The binder covers a patch near the C-terminal end of NosL, a nitrous oxide reductase accessory protein from Campylobacterota. Here a helical stretch lies beside strands and loops, mixing aromatic and aliphatic side chains with positively charged ones.

Target sequence: MKKTILSLLLCSGIGIAGTSFNTKVLLLDQNASDPVYQLPLKKYEKWLCEAELKNKKKVQFVSVKAMMQAYQHQEYFIKHHLLPTGIKTMYVQDFISGQRVDATKAVYVFGSRVNGPHGDDLIPFVSEENAKLFMMKHGGTKILPFSKLSKGLIRYLDM

Starting design, a 76-residue minibinder: SLEKFKRNVPRMREIYAEAKRRHRVGEDPELERAFGAFEADPNRRTYREVVRVFTHLEVGGDDTDLIDELMDLVKN

Predicted structure:
Amino acid sequence: MKKTILSLLLCSGIGIAGTSFNTKVLLLDQNASDPVYQLPLKKYEKWLCEAELKNKKKVQFVSVKAMMQAYQHQEYFIKHHLLPTGIKTMYVQDFISGQRVDATKAVYVFGSRVNGPHGDDLIPFVSEENAKLFMMKHGGTKILPFSKLSKGLIRYLDM
Amino acid sequence: SLEKFKRNVPRMREIYAEAKRRHRVGEDPELERAFGAFEADPNRRTYREVVRVFTHLEVGGDDTDLIDELMDLVKN
């Protein structure tokens, strides 16, 4: 139940003279379900991902795998009314710190012992340092950039 | 059905041969064993084992296109 704490502060936190930390977080839509797996978002708060659509509306997902399935198959999701329009921007949150980051700038741990909301999944971090800290505790075999999250890999995780 | 796995044995061979030409994964004994098992008995279980072994070898590498091709093998 963390959605009400930070949303407005992120928009108003910009200061030039004061040198502020402009840390943004994703705000959970407590009553929503994921459009990919139909899982409740509030049950999987640490896994939350969000896309900003071309119509400026937002859709939230239970995990990286869920968001990537929608992103990689947008025509299907639009045709079947699971997404209203295409995806413009994607956000993930660092699994340790909760910091929001553009999905294309994040790094992703593959092969850890941690199971996602819908089975095997990728675990996002703002940095390789955070990914390595996670891997020391939970395993994992690779740290991947966004460009390596191919359709084949995402389908493999969902096997 | 088993037929989609059987008819895709030649394409699986091509993918494996390309992996060997790239000198990244084709010399891995576990992958060779998994491919051999699929070739001998093409079915969902042996296909999934090739996919698992191959993906863990290739993920993060320069050959992720071969993961995509492998997953597309049974797409129809």

Every structure and binding effect described here is predicted, not measured. Each mutant is made from the best design so far and compared with it, and substitutions always refer to the binder.

Problem: What does T64M do in helix 4?

Solution: The mutant ranks far lower. Thr64 only grazes the target's Ser150, and with methionine the binder cannot be placed reliably. So faint a contact does not explain the drop.

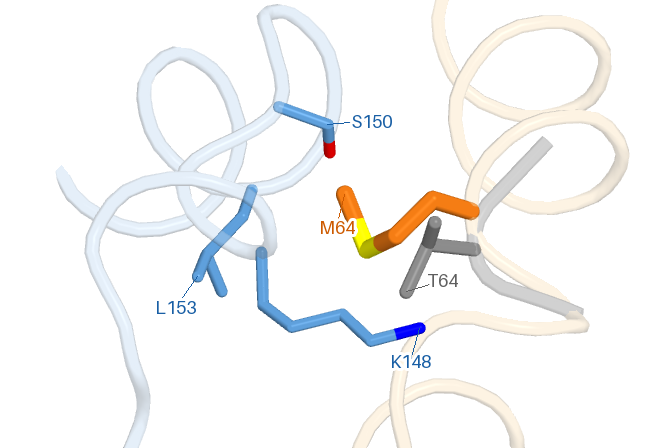
T64M overlaid on the earlier pose, with the old side chain gray, the new one orange, and target Lys148, Ser150 and Leu153 blue. Dashes in these pictures mark polar contacts in a single prediction; the discussion ignores those that don't recur across predictions.

Problem: How does M71F fare, farther along that helix?

Solution: It ranks lower. Met71 rests against the target's Arg155, Tyr156 and Met159, and phenylalanine keeps the same partners. A rigid ring may fit among them less comfortably than a flexible chain.

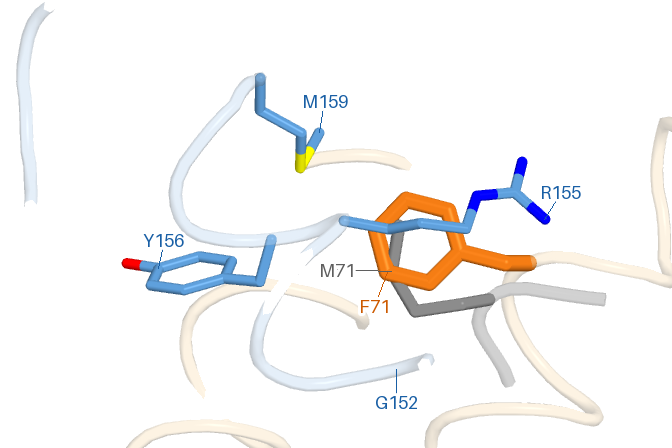
M71F beside target Gly152, Arg155, Tyr156 and Met159.

Problem: What about M71I?

Solution: Isoleucine ranks far lower, with no dependable binding position. It is hydrophobic too, but shorter and branched near the backbone, so methionine's reach and shape probably matter.

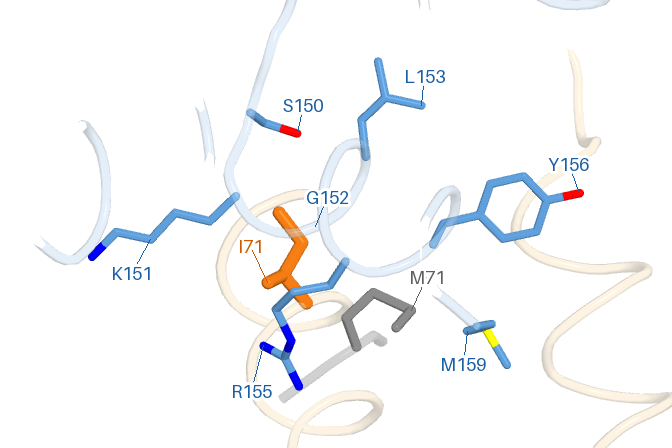
M71I overlaid on the earlier pose, near target Gly152, Arg155, Tyr156 and Met159.

Problem: What happens with D68S, also in helix 4?

Solution: The design ranks far lower. Asp68 hydrogen-bonds to the backbone of the target's Gly152, whereas the mutant's placement is uncertain. Serine can form hydrogen bonds, but may lack the length or charge this spot needs.

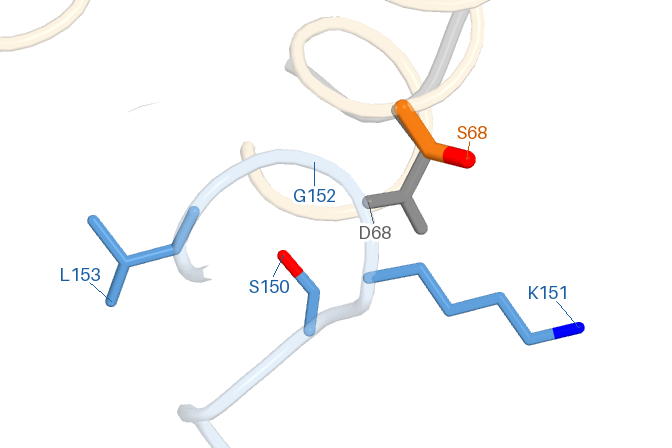
D68S overlaid on the earlier pose, with target Ser150 through Leu153.

Problem: How does M71S compare?

Solution: It ranks far lower, and no convincing complex emerges. A small polar side chain presumably cannot replace methionine's packing against the target's Arg155, Tyr156 and Met159.

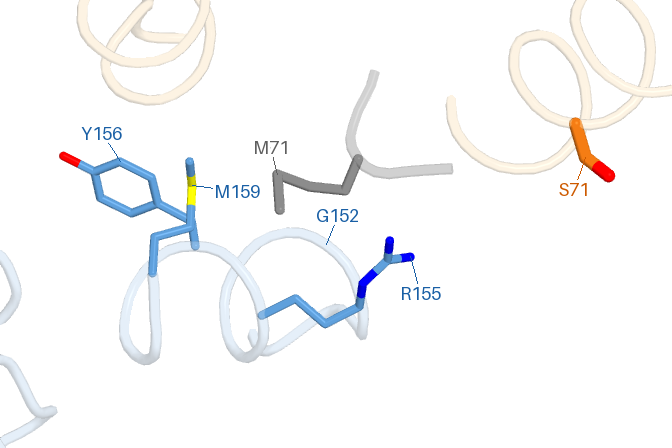
M71S overlaid on the earlier pose, facing target Gly152, Arg155, Tyr156 and Met159.

Problem: What is the effect of I67S in helix 4?

Solution: This mutant ranks far lower. Ile67 lies against the target's Gly152, where the absence of a side chain lets a neighbor approach the backbone. Serine probably leaves that surface poorly covered, though its binding geometry is unresolved.

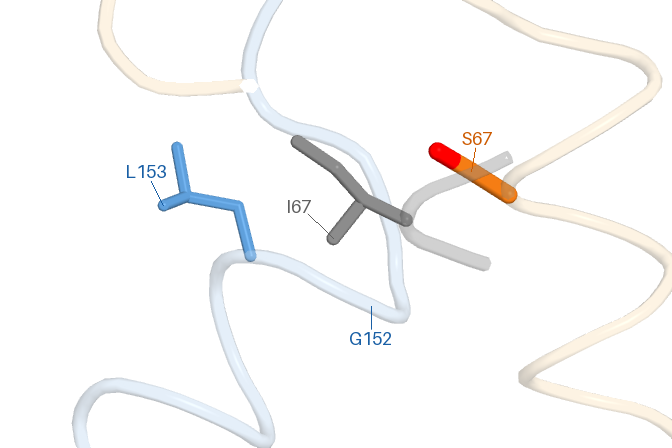
I67S overlaid on the earlier pose, by target Gly152 and Leu153.

Problem: How does helix 3 respond to H56L?

Solution: With leucine, the design ranks far lower. His56 touches the target's Phe110 and hydrogen-bonds to its Tyr156. Leucine offers neither a ring nor a polar group, which may be why the mutant has no clear placement.

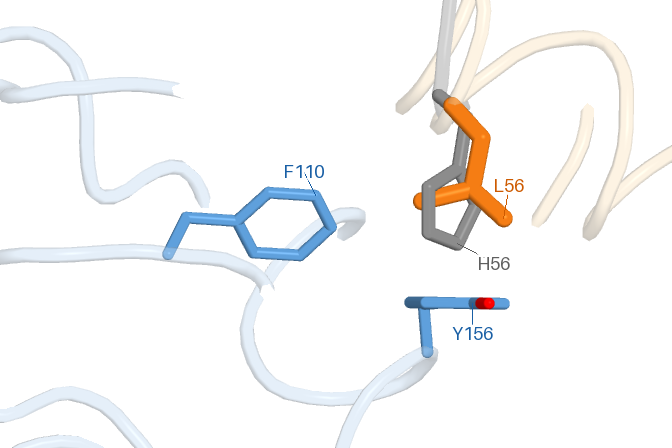
H56L overlaid on the earlier pose, with target Phe110 and Tyr156.

Problem: What does T55V do next door?

Solution: It ranks higher and is carried forward. Both side chains lean on the target's Tyr156. Valine keeps threonine's branched shape but replaces its hydroxyl with a methyl, which likely suits the aromatic neighbor better. The gain comes even though binder Lys75 now sits close to the like-charged target Arg155.

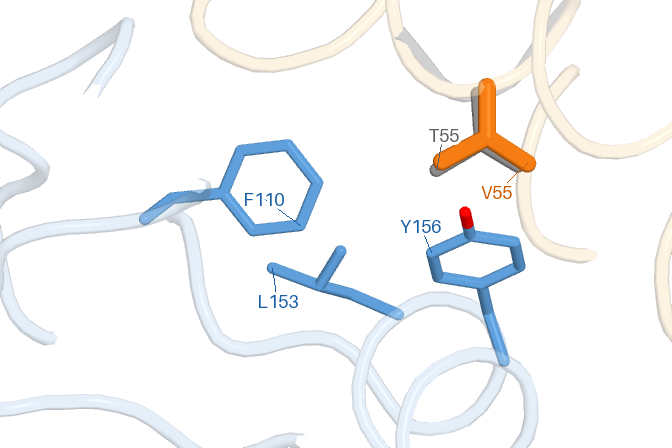
T55V beside target Phe110, Leu153 and Tyr156.

Problem: With Val55 in place, how does D72I fare in helix 4?

Solution: The result ranks far lower. Asp72 forms a salt bridge with the target's Arg155, which isoleucine cannot do. Losing that charge pair may explain why the complex is no longer predicted with confidence.

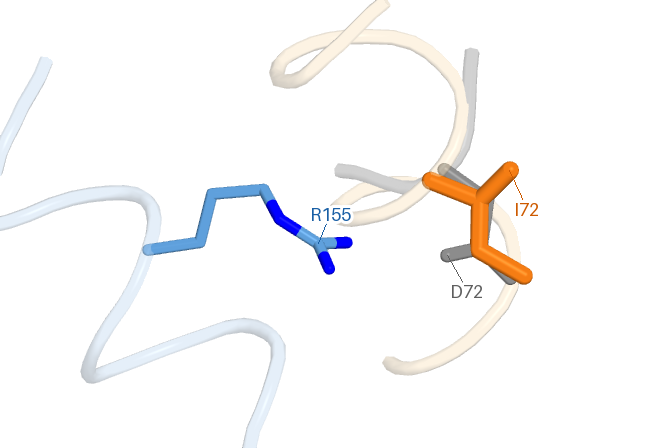
D72I overlaid on the earlier pose, next to target Arg155.

Problem: What does D68S do on this background?

Solution: Again it ranks far lower. Asp68 now hydrogen-bonds to both the target's Ser150 and its Gly152 backbone. This time the mutant can be placed, and serine keeps only the backbone bond, suggesting that the Ser150 link or the negative charge matters.

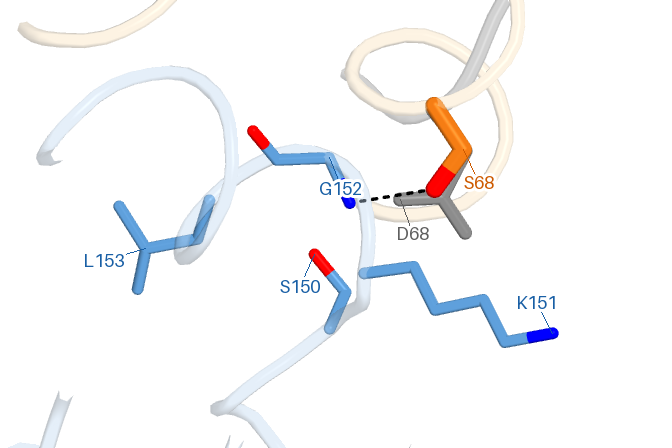
D68S with target Ser150 through Leu153.

Problem: What follows from I67K?

Solution: Lysine ranks far lower and leaves the binding arrangement in doubt. Isoleucine's close fit over the target's Gly152 seems a poor setting for a long, charged side chain.

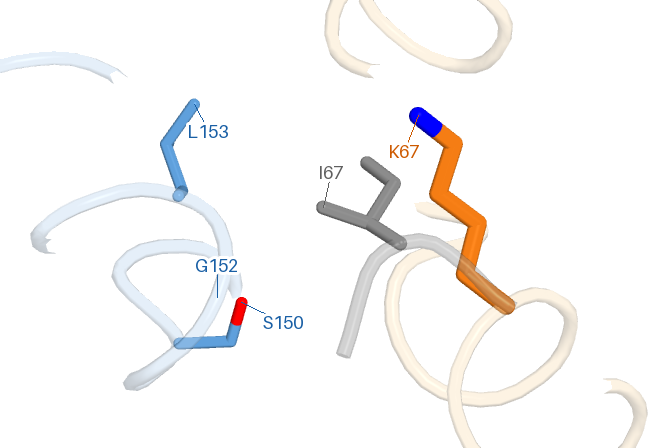
I67K overlaid on the earlier pose, near target Ser150, Gly152 and Leu153.

Problem: And the charge reversal D68K?

Solution: This also ranks far lower, without a trustworthy pose. Lysine probably cannot reproduce aspartate's bonds to the target's Ser150 and Gly152, and it brings positive charge to an already basic patch.

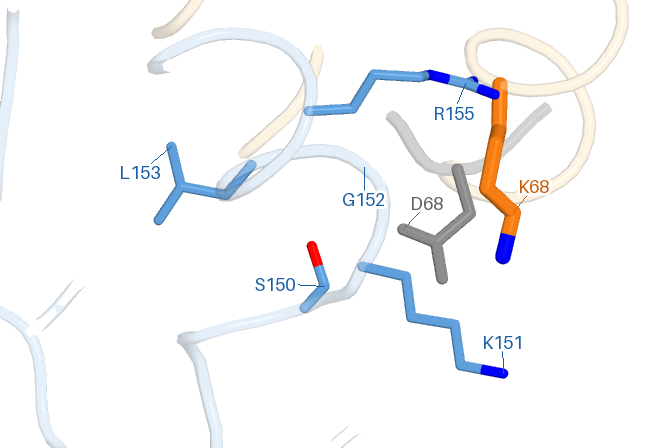
D68K beside target Ser150 through Leu153 and Arg155.

Problem: How does T64M behave alongside Val55?

Solution: Now it ranks higher, and it joins the best design so far. Threonine merely brushes the target's Lys148 and Ser150, while the longer, nonpolar methionine settles against its Lys148 and Leu153. Binder Val55 also gains contact with target Phe110. The extra packing plausibly helps, and the contrast with the earlier T64M shows how much a substitution's predicted effect can depend on its background.

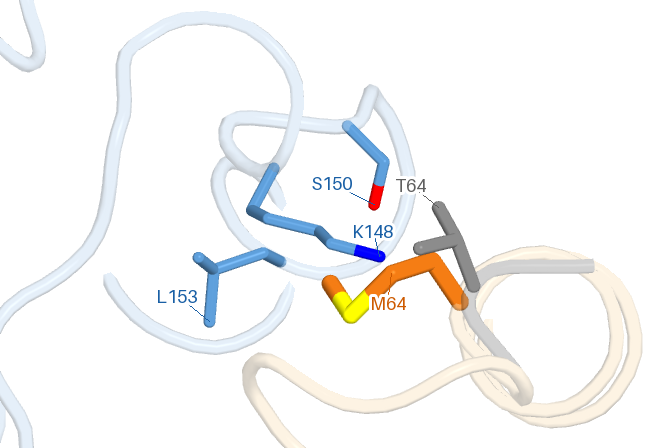
T64M with target Lys148, Ser150 and Leu153.

Problem: What does one extra methylene do in D68E?

Solution: The mutant ranks far lower. Glutamate retains the contacts with target Gly152 but loses the bond to Ser150. Elsewhere, binder Arg48 leaves target Met159, and binder His56 switches its hydrogen bond from target Tyr156 to Thr141. Since the charge is unchanged, aspartate's geometry appears important.

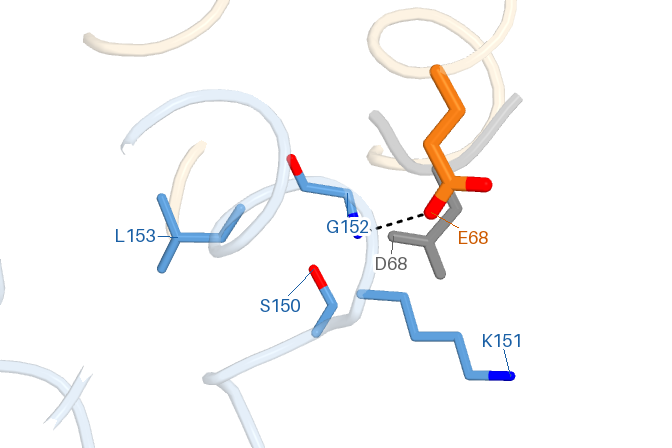
D68E facing target Ser150 through Leu153.

Problem: What happens with G60R, at the end of helix 3?

Solution: Arginine ranks higher and is kept. Gly60 scarcely reaches the target's Leu144 and Lys148, whereas Arg60 lies against its strand residue Thr141 and makes a backbone hydrogen bond with its Lys142. Binder Asp62 gains a salt bridge to target Lys148, and binder His56 trades target Tyr156 for Thr141. Target Leu153 now meets binder Ile67 instead of Val59, and binder Val55 loses target Phe110. The benefit may come from this wider rearrangement.

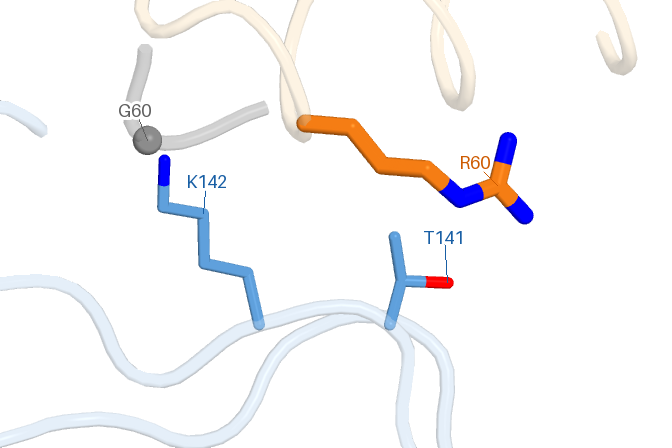
G60R with the old binder overlaid on the new pose, beside target Thr141 and Lys142.

Problem: How does M71Y fare?

Solution: It ranks far lower. Tyrosine touches the same target residues as methionine, namely Gly152, Arg155, Tyr156 and Met159, but binder Val51 loses contact with that Met159. The bulky ring may disturb the surrounding packing.

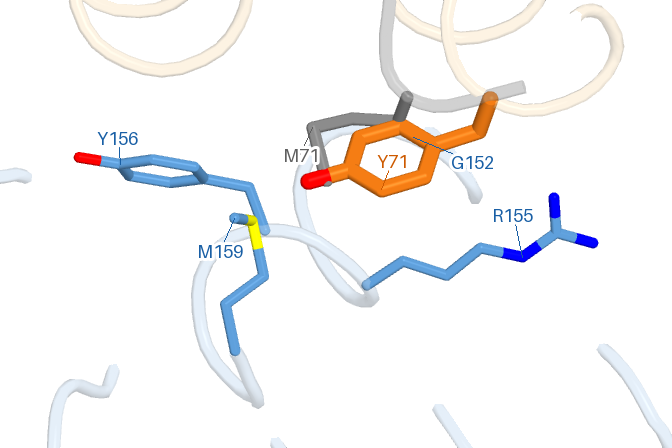
M71Y among target Gly152, Arg155, Tyr156 and Met159.

Problem: What does E3A do, over in helix 1?

Solution: This design ranks far lower. Neither residue makes lasting contact with the target, although binder Ile67 loses touch with target Leu153. The contacts offer no clear explanation.

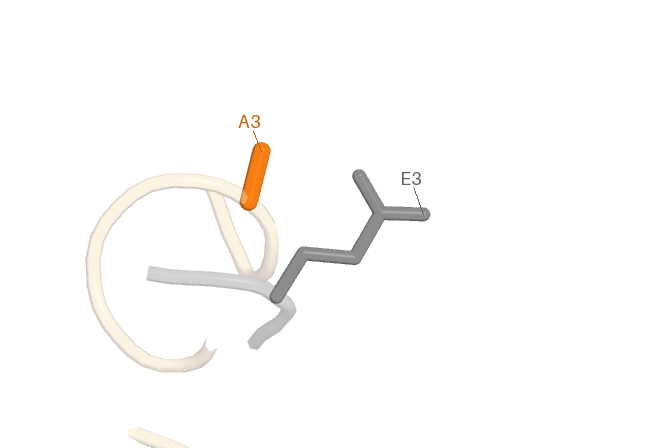
E3A, with no target residue near enough to draw.

Problem: What is the effect of V51Y in helix 3?

Solution: Tyrosine ranks far lower. It preserves valine's packing against the target's Tyr156 and Met159 and adds a hydrogen bond to its Gly152 backbone. Other contacts appear too, but binder His56, Val59 and Arg60 lose links to the target strand at Thr141 and Leu144. The larger side chain may tilt the binder away from that strand.

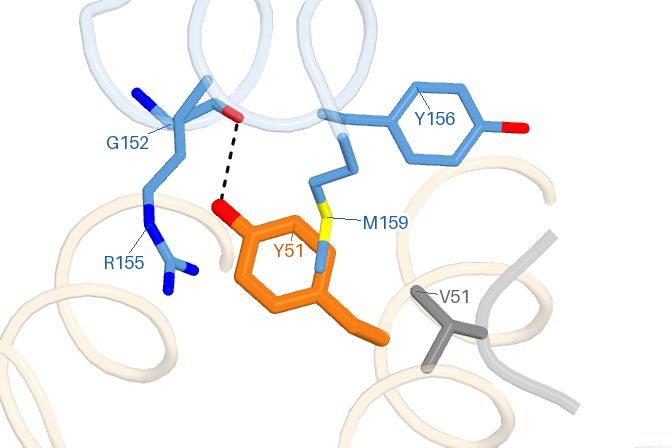
V51Y beside target Gly152, Arg155, Tyr156 and Met159.

The best design overall carries T55V+G60R+T64M and ranks far higher than the start, with a confidently predicted interface.

Final sequence: SLEKFKRNVPRMREIYAEAKRRHRVGEDPELERAFGAFEADPNRRTYREVVRVFVHLEVRGDDMDLIDELMDLVKN

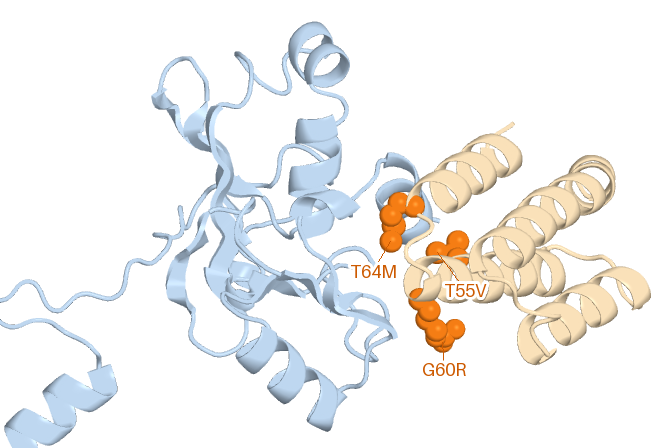
The final complex, with the target pale blue, the binder pale orange and the substituted side chains as orange spheres.

The predictions favor a binder whose helices 3 and 4 present closely fitted nonpolar side chains. Valines at 51 and 55 meet the target's Tyr156, isoleucine at 67 covers its Gly152 and Leu153, and flexible methionine at 71 spans its Gly152, Arg155, Tyr156 and Met159. With binder Val55 present, methionine is also favored at 64, where it ends up against target Leu144 and Lys148.

Around this core, the favored polar contacts are precise. Binder Asp68 bonds to target Ser150 and Gly152, while binder Asp62 pairs with target Lys148. Histidine at 56, valine at 59 and arginine at 60 engage the target's strands. Aspartate at 72 is preferred to isoleucine, although its salt bridge is absent from the final interface.

The predictions disfavor rings, branching or a small polar residue at 71, serine or lysine at 67, leucine at 56, tyrosine at 51 and, for unclear reasons, alanine at 3. At 68 they favor aspartate over every alternative tried, even glutamate.